# Designing a minibinder for a NadR/Ttd14 AAA domain

A tryptophan on one of the target's helices offers its broad ring to a binder, among leucines, tyrosines and charged side chains. The target is a NadR/Ttd14 AAA domain-containing protein from Flavobacteriales.

Target sequence: MSGTKIAFTGPECSGKSTMARWLAKELSFDLVKEYAREYLKDQSAYSIDDLDIIASKQFERNSVKGDLVVDTEMLVMKIWFEEKYQKVSENILQLLERQKIDLYFLCKPDFKWVPDPLRENPQDRDRLFYIYEASLKKYGFSYCVLSGSEAERKKIIKATLANKDIL

Starting 88-residue minibinder: NIDLDDYNLEGFSDEQKQLLFDLLKEFYEKQGDKGTVTFKELKKILKKEMGDKLDVYDIMFFEMFYEDDEELDLEEAAQIMKLALGNN

Modelled complex:
């Protein structure tokens, strides 16, 4: 039996990792560790080939038997790859097609407008959110949008899991 | 003091080496009593010193793995700096 796989996705600074850690603890699910930091630890640069290696290993980690929470998975990898390179590797597309996630929580970037020198364009976070949602719809993935405060998002998650009878 | 010979800089241009020096200098100026900066502060350091040379998509990539409030020591911060420079 493969177990239940729950993923958090969405634009950066959307609170994905914090929610993923909380939910894994709440459900006693395993939180899948990202591989990229381990792989890149001793690298001076990274290329498309390195990203394919990272994606393949992350896919393996996300596919182990048992109940898992993930926050780095093939949709995030695909979208980042497309944004940076204006293309995506065939490997990542095949891994995304094979990836089995029972439910996605899509994190909305609805924080207060605080100037951030690295994220100068608020429209870009909204654009990325739309790309994520459109992709989830295109692939027919089951998902629920998370918005509001951390407490409100936790309430939405608990209600969604109860309603879908996933636990 | 900052000594670039302590870092593996194979393939770095003189400009990239100068940027790394400036980034490390900023780290030392910003570190707290624990010898760390937060990832949020590291992103500010990168933007300040690299300006338009900083690829926003490299920042997005790092954000998949690091939280804003995560404390980074010199070794971890220098690794991120090298990756940001090495992809330019």
């Amino acid at each position: 039996m493969s177990g239940t796989k729950i993923a958090f996705t969405g634009p950066e600074c959307s609170g994905k990792s914090t929610m993923a850690r909380w939910l894994a603890k709440e459900l006693s699910f395993d939180l899948v560790k990202e591989y990229a930091r381990e792989y890149l630890k001793d690298q001076s640069a990274y290329s498309i080939d390195d990203l394919d290696i990272i994606a393949s290993k992350q896919f393996e980690r996300n596919s182990v038997k048992g109940d898992l929470v993930v926050d780095t998975e093939m949709l995030v990898m695909k979208i980042w790859f497309e944004e940076k390179y204006q293309k995506v590797s065939e490997n990542i597309l095949q891994l995304l097609e094979r990836q089995k996630i029972d439910l996605y929580f899509l994190c909305k970037p609805d924080f207060k407008w605080v100037p951030d020198p690295l994220r100068e364009n608020p429209q870009d976070r909204d654009r990325l959110f739309y790309i994520y949602e459109a992709s989830l719809k295109k692939y027919g993935f089951s998902y629920c949008v998370l918005s509001g405060s951390e407490a409100e998002r936790k309430k939405i998650i608990k209600a969604t899991l109860a309603n879908k009878d996933i636990l | 003091n900052i000594d670039l010979d302590d870092y593996n800089l194979e393939g770095f241009s003189d400009e990239q080496k100068q940027l790394l020096f400036d980034l490390l200098k900023e780290f030392y100026e910003k570190q707290g009593d624990k010898g760390t900066v937060t990832f949020k502060e590291l992103k500010k350091i990168l933007k300040k010193e690299m300006g338009d040379k900083l690829d926003v998509y490299d920042i997005m990539f790092f954000e998949m793995f690091y939280e804003d409030d995560e404390e980074l020591d010199l070794e971890e911060a220098a690794q991120i700096m090298k990756l940001a420079l090495g992809n330019n």

That tryptophan, target W80, meets binder helix 3 at Y57, M60, F61 and M64. The following binder loop reaches target S17 and R37, and binder helix 4 runs along target L40 to A45.

All structures and effects here come from computation, not experiment. Each variant is made from and compared with the parent sequence, the best design so far, and mutations carry forward only where stated. Residues belong to the binder unless marked as the target's.

## Helix 3 and its helix 4 neighbour

Q: What does I59->W/F65->D do?

A: Predicted binding is far weaker. F65 had rested against target E34, A36 and R37, while I59 only grazed target L118. The variant cannot be placed reliably, so repulsion between aspartate and target E34, or crowding by tryptophan, remains conjecture.

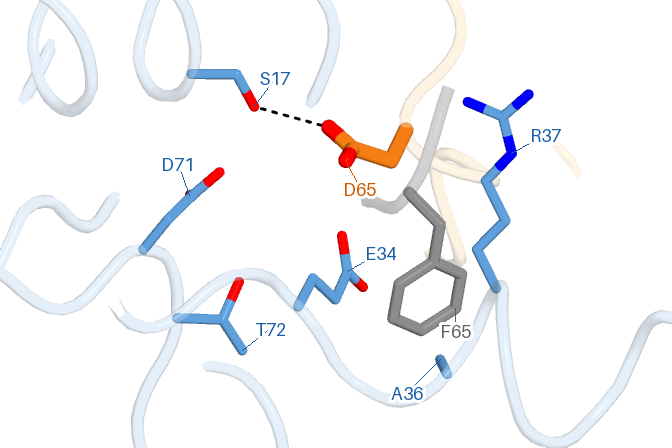
F65->D near target E34, A36 and R37, with the old side chain gray, the new one orange and target residues blue. Dashes in these pictures mark polar contacts in a single prediction; the text goes by what most predictions agree on, which may be fewer bonds.

Q: How does E63->D/F65->L fare?

A: Predicted binding is essentially unchanged. D63 keeps the salt bridge to target R119, and L65 still touches target A36 and R37, suggesting that a nonaromatic hydrophobic residue can serve here.

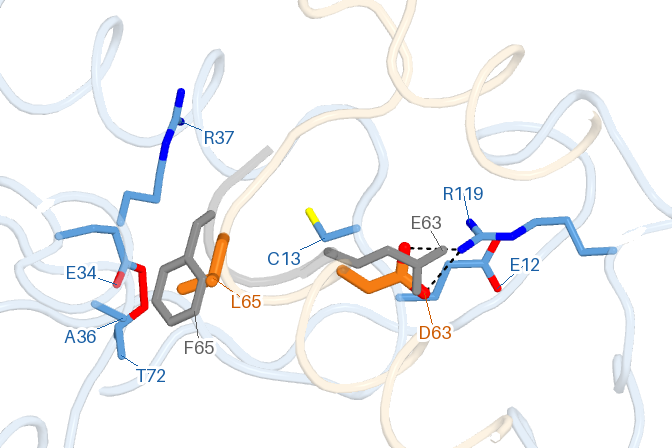
F65->L and E63->D with target A36, R37 and R119.

Q: What about D55->P/L83->W?

A: The pair is expected to hurt. Proline gives up the salt bridge to target K84. W83 retains target L40 and S44 but leaves target A45, and N87 loses its hydrogen bonds to target Y46, perhaps displaced by the larger ring.

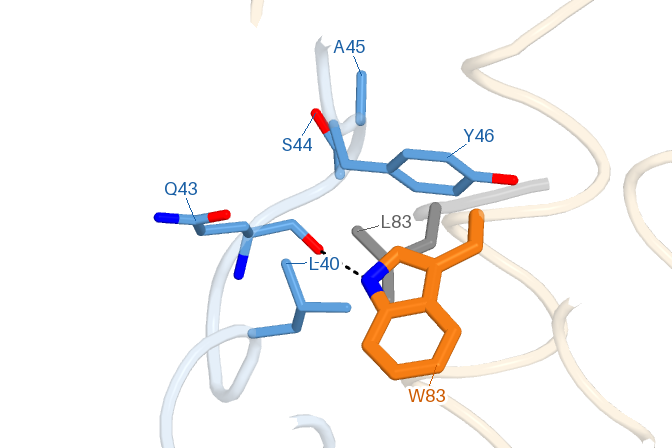
L83->W beside target L40, Q43, S44 and A45.

Q: What follows from M60->R/L83->Q?

A: Predicted affinity is lower. R60 trades packing against target W80 and L128 for salt bridges to target E12, E83 and D124, but approaches the positive target R119 and R127. Q83 loses target L40. The new charge pairs apparently cannot offset these costs.

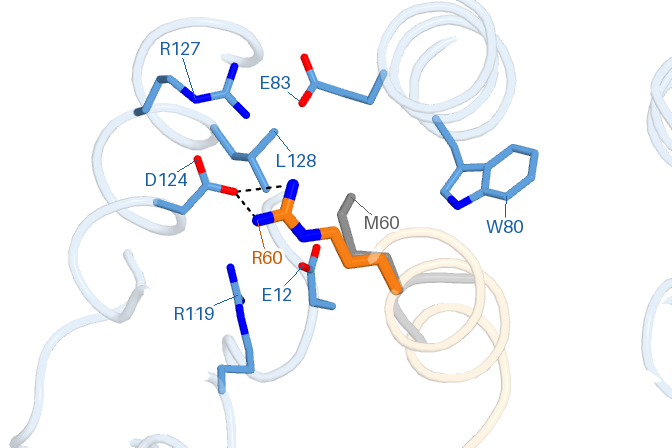
M60->R among target E12, W80, E83, D124 and L128.

## The loops and the flanks of helix 3

Q: How does E67->D/N87->P compare?

A: Predicted binding is improved, and this becomes the parent sequence. The shorter D67 exchanges a salt bridge to target R21 for hydrogen bonds to the backbone of target K16, S17 and T18, whose amides plausibly suit a carboxylate. P87 meets target A45, while N88 takes over the bond to target Y46's backbone. Either mutation could be responsible.

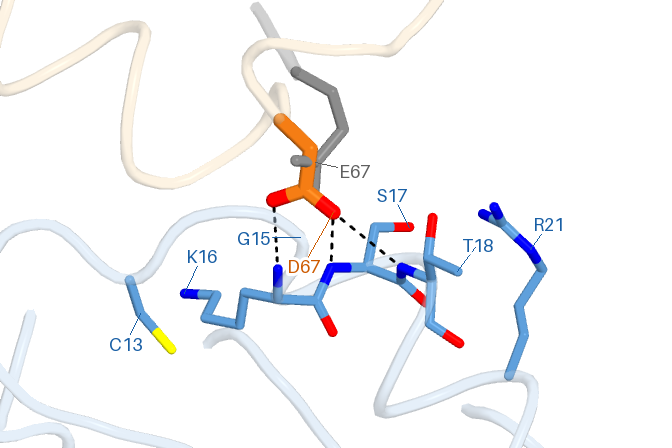
E67->D with target K16, S17, T18 and R21.

Q: What happens with Y57->F/L83->Q?

A: This variant is predicted to bind much more weakly. F57 loses contact with target K84. Q83 hydrogen-bonds to the target backbone but gives up leucine's packing, and P87 leaves target A45. Both variants containing Q83 suffer, hinting that this position prefers a nonpolar residue.

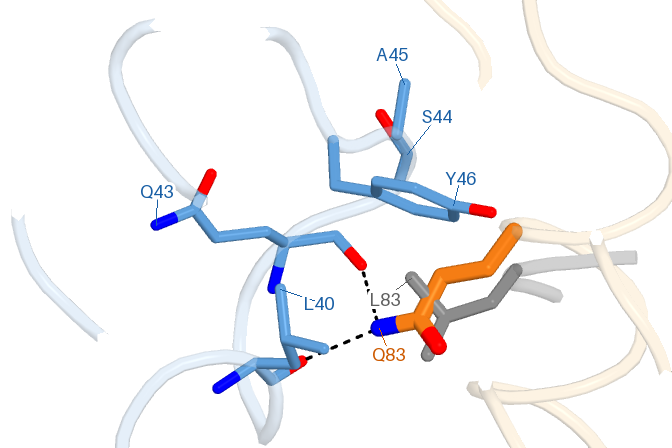
L83->Q alongside target L40, Q43 and A45.

Q: Does K43->R/D58->E change the prediction?

A: Predicted binding is reduced. R43 adds a salt bridge to target D116, and E58 makes one to target K84 while still bonding to target Y46. However, F12 leaves target S44 and Y57 leaves target K84, so the longer side chains may disturb packing elsewhere.

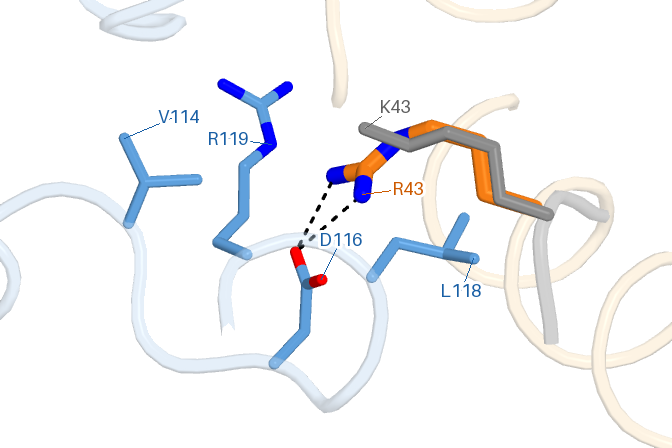
K43->R near target D116, L118 and R119.

Q: What is the effect of V56->A/M64->K?

A: Predicted affinity drops. V56 had only brushed target L118. K64 keeps target V76 but loses target W80 and the backbone hydrogen bond to target T72. Placing a charge against this nonpolar surface is a likely cost.

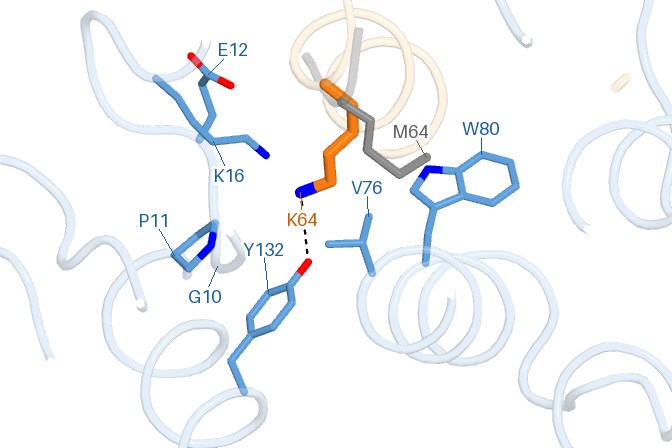
M64->K with target K16, V76 and W80.

Q: And F61->L/D67->E?

A: Weaker binding is predicted. L61 reaches target Y46 and W80 but no longer target L40 and L51, so it probably underfills the pocket. E67 bonds to target S17 but loses aspartate's bonds to the target backbone.

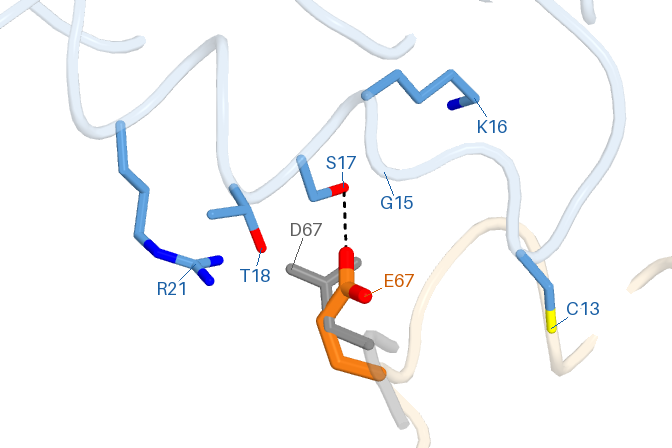
D67->E beside target G15, K16, S17 and T18.

## The loop after helix 3 and its surroundings

Q: What does E63->D/Y66->E bring?

A: These mutations are expected to hurt. E66 adds a salt bridge to target R37, but F65's backbone loses its bond to that arginine. This time D63 also loses the bridge to target R119 and sits near the negative target E12, suggesting that its effect depends on context.

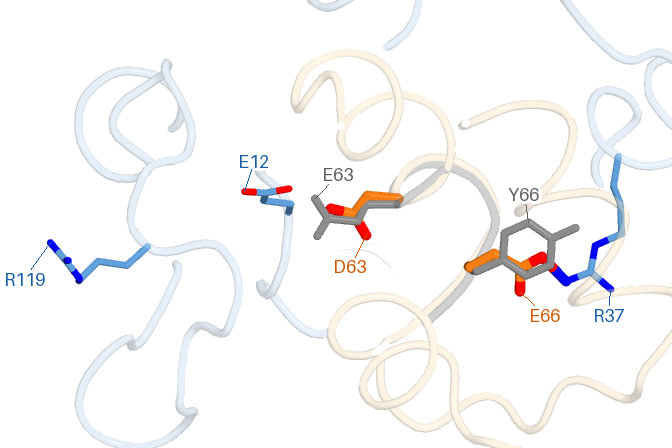
E63->D and Y66->E with target E12, R37 and R119.

Q: Where does V56->I/D67->S land?

A: Predicted affinity stays about the same. I56, like valine, only skims target L118. S67 gives up the bonds to the backbone of target K16, S17 and T18, so those may matter less than their chemistry suggests.

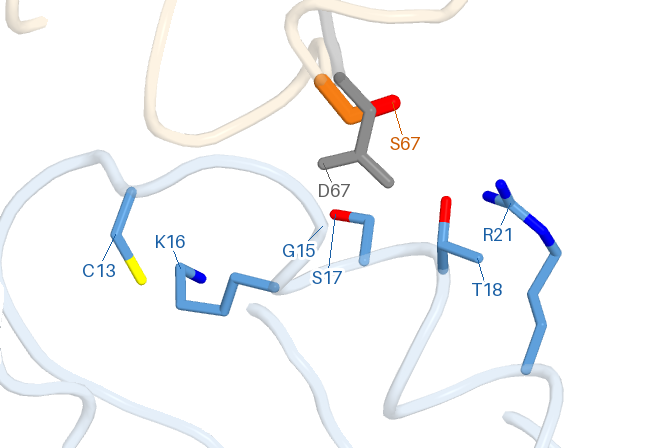
D67->S near target K16, S17, T18 and R21.

Q: What comes of K43->Y/Y66->E?

A: Predicted binding is greatly reduced. In the parent sequence, K43 lies against target L118 and Y66 against target R37. No dependable complex emerges to explain the loss, although both variants containing E66 fare poorly.

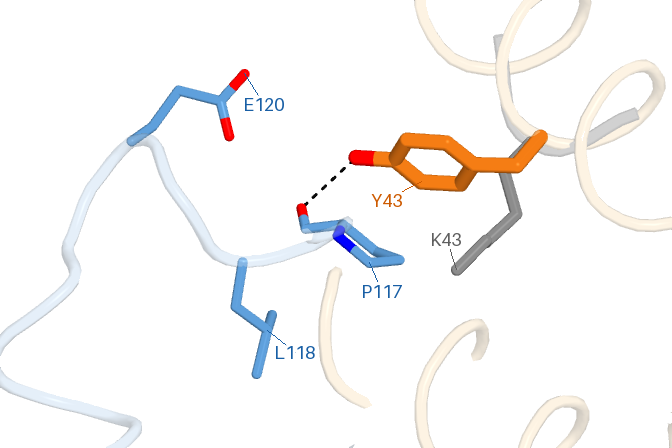
K43->Y beside target P117, L118 and E120.

Q: How about D69->N/K82->G?

A: There is little change in predicted binding. D69 had only glancing contact with target T18, as had K82 with target S44. Their replacements add nothing, consistent with peripheral roles.

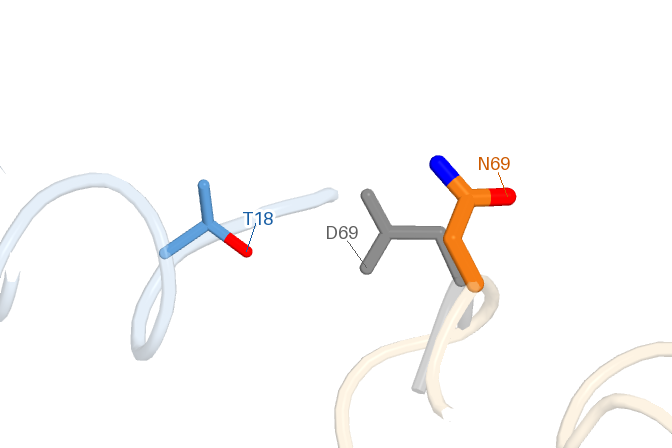
D69->N next to target T18.

## Along helix 3

Q: What does M64->V/E70->K do?

A: Predicted affinity is much lower. The short, branched V64 loses target W80 and scarcely reaches target T72 and V76. K70 reverses a charge and breaks the salt bridge to target R37. Both losses may contribute.

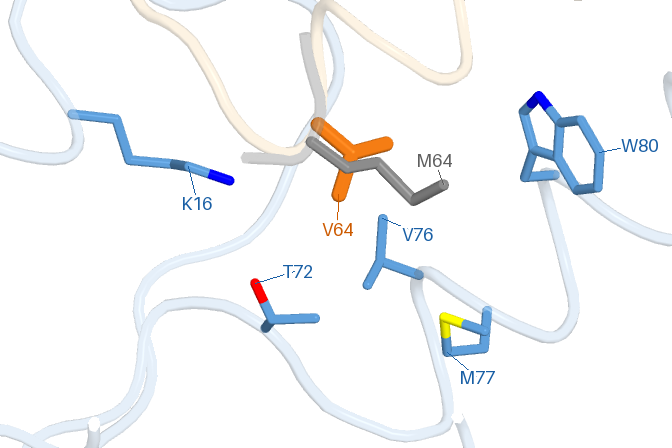
M64->V with target T72, V76 and W80.

Q: How does D58->E/Y66->F fare?

A: It is predicted to bind far more weakly. E58 still bonds to target Y46 and bridges to target K84, and F66 still meets target R37, so local contacts explain little. Elsewhere, M60, F65 and N88 lose contacts with target W80, T72 and Y46 respectively, suggesting a shifted fit.

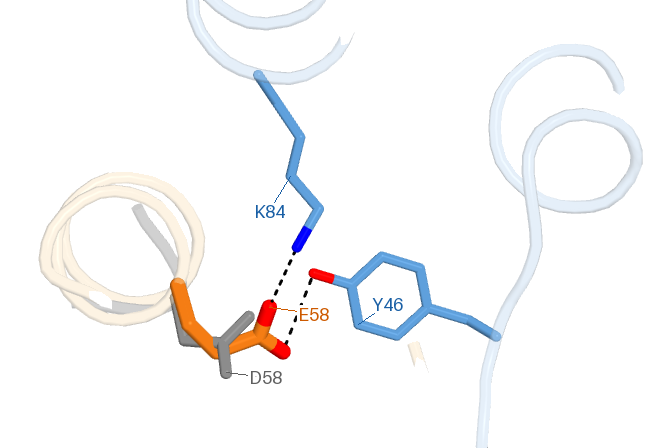
D58->E with target Y46 and K84.

Q: What happens with F12->L/F61->N?

A: The pair is expected to hurt badly. F12 had touched target S44, while F61 sat among target L40, Y46, L51 and W80. The new arrangement is uncertain, but a small polar asparagine probably suits that hydrophobic pocket poorly.

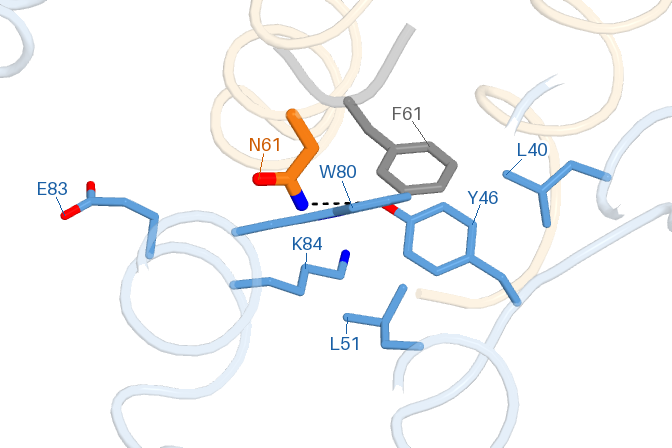
F61->N among target L40, Y46, L51 and W80.

Q: What follows from I59->V/D67->N?

A: Predicted binding is stronger, and both mutations join the parent sequence. V59 settles against target L118, whereas isoleucine made little contact. N67 retains only its contact with target S17. K82 now meets target S44, and like-charge approaches disappear between K43 and target R119 and between D68 and target E12. Better packing and less repulsion may outweigh the lost hydrogen bonds.

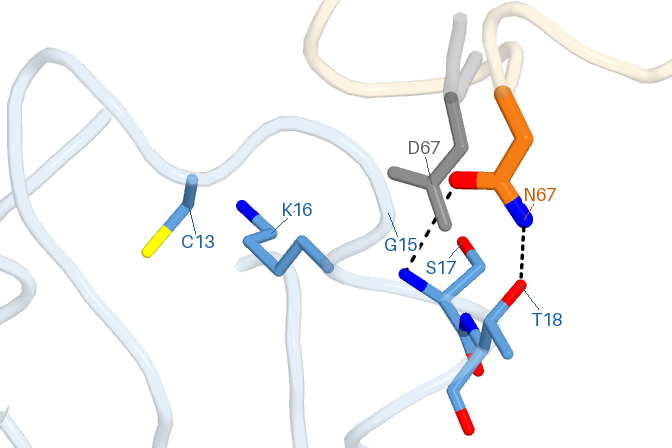
D67->N beside target K16, S17 and T18.

Q: What is the effect of Y57->D/N67->E?

A: Predicted affinity falls sharply. Y57 had lain against target E83 and hydrogen-bonded to it, whereas D57 presents a like charge, a probable penalty. E67 still touches target S17, but M64 and N88 lose hydrogen bonds to target T72 and Y46 respectively.

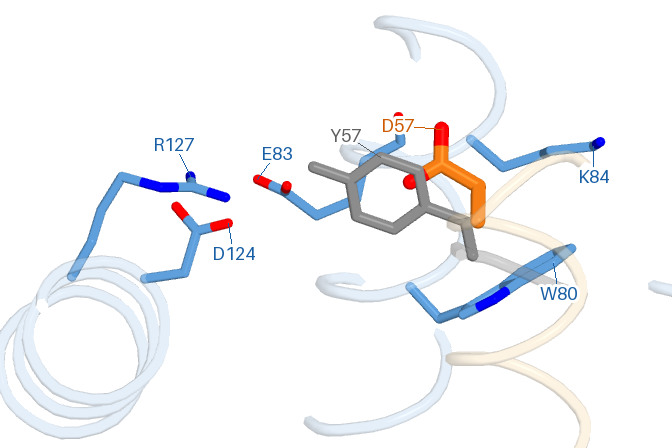
Y57->D near target W80, E83 and K84.

## The whole interface

The best design carries I59->V/E67->N/N87->P. Its interface is confidently modelled, and it is predicted to bind much more tightly than the start.

Final sequence: NIDLDDYNLEGFSDEQKQLLFDLLKEFYEKQGDKGTVTFKELKKILKKEMGDKLDVYDVMFFEMFYNDDEELDLEEAAQIMKLALGPN

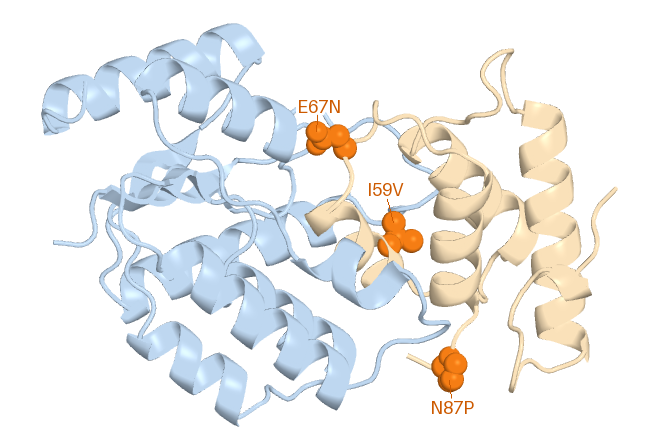
The final complex, with the target pale blue, the binder pale orange and side chains that differ from the start as orange spheres.

Because mutations came in pairs, individual preferences are inferred. The predictions favor a hydrophobic face on helix 3: an aromatic F61 among target L40, Y46, L51 and W80, a long uncharged M64 against target V76 and W80, and phenylalanine or leucine at 65. Around it, they favor Y57 beside target E83, V59 against target L118, and L83 and P87 near target A45.

The favored acids are D55 and D58 facing target K84, E63 facing target R119 and E70 facing target R37. Position 67 accepts the short polar asparagine, aspartate or serine. The predictions argue against charging or shrinking the hydrophobic core contacts, against aspartate at 57, against glutamate at 58, 66 or 67, and against gaining salt bridges at the expense of packing.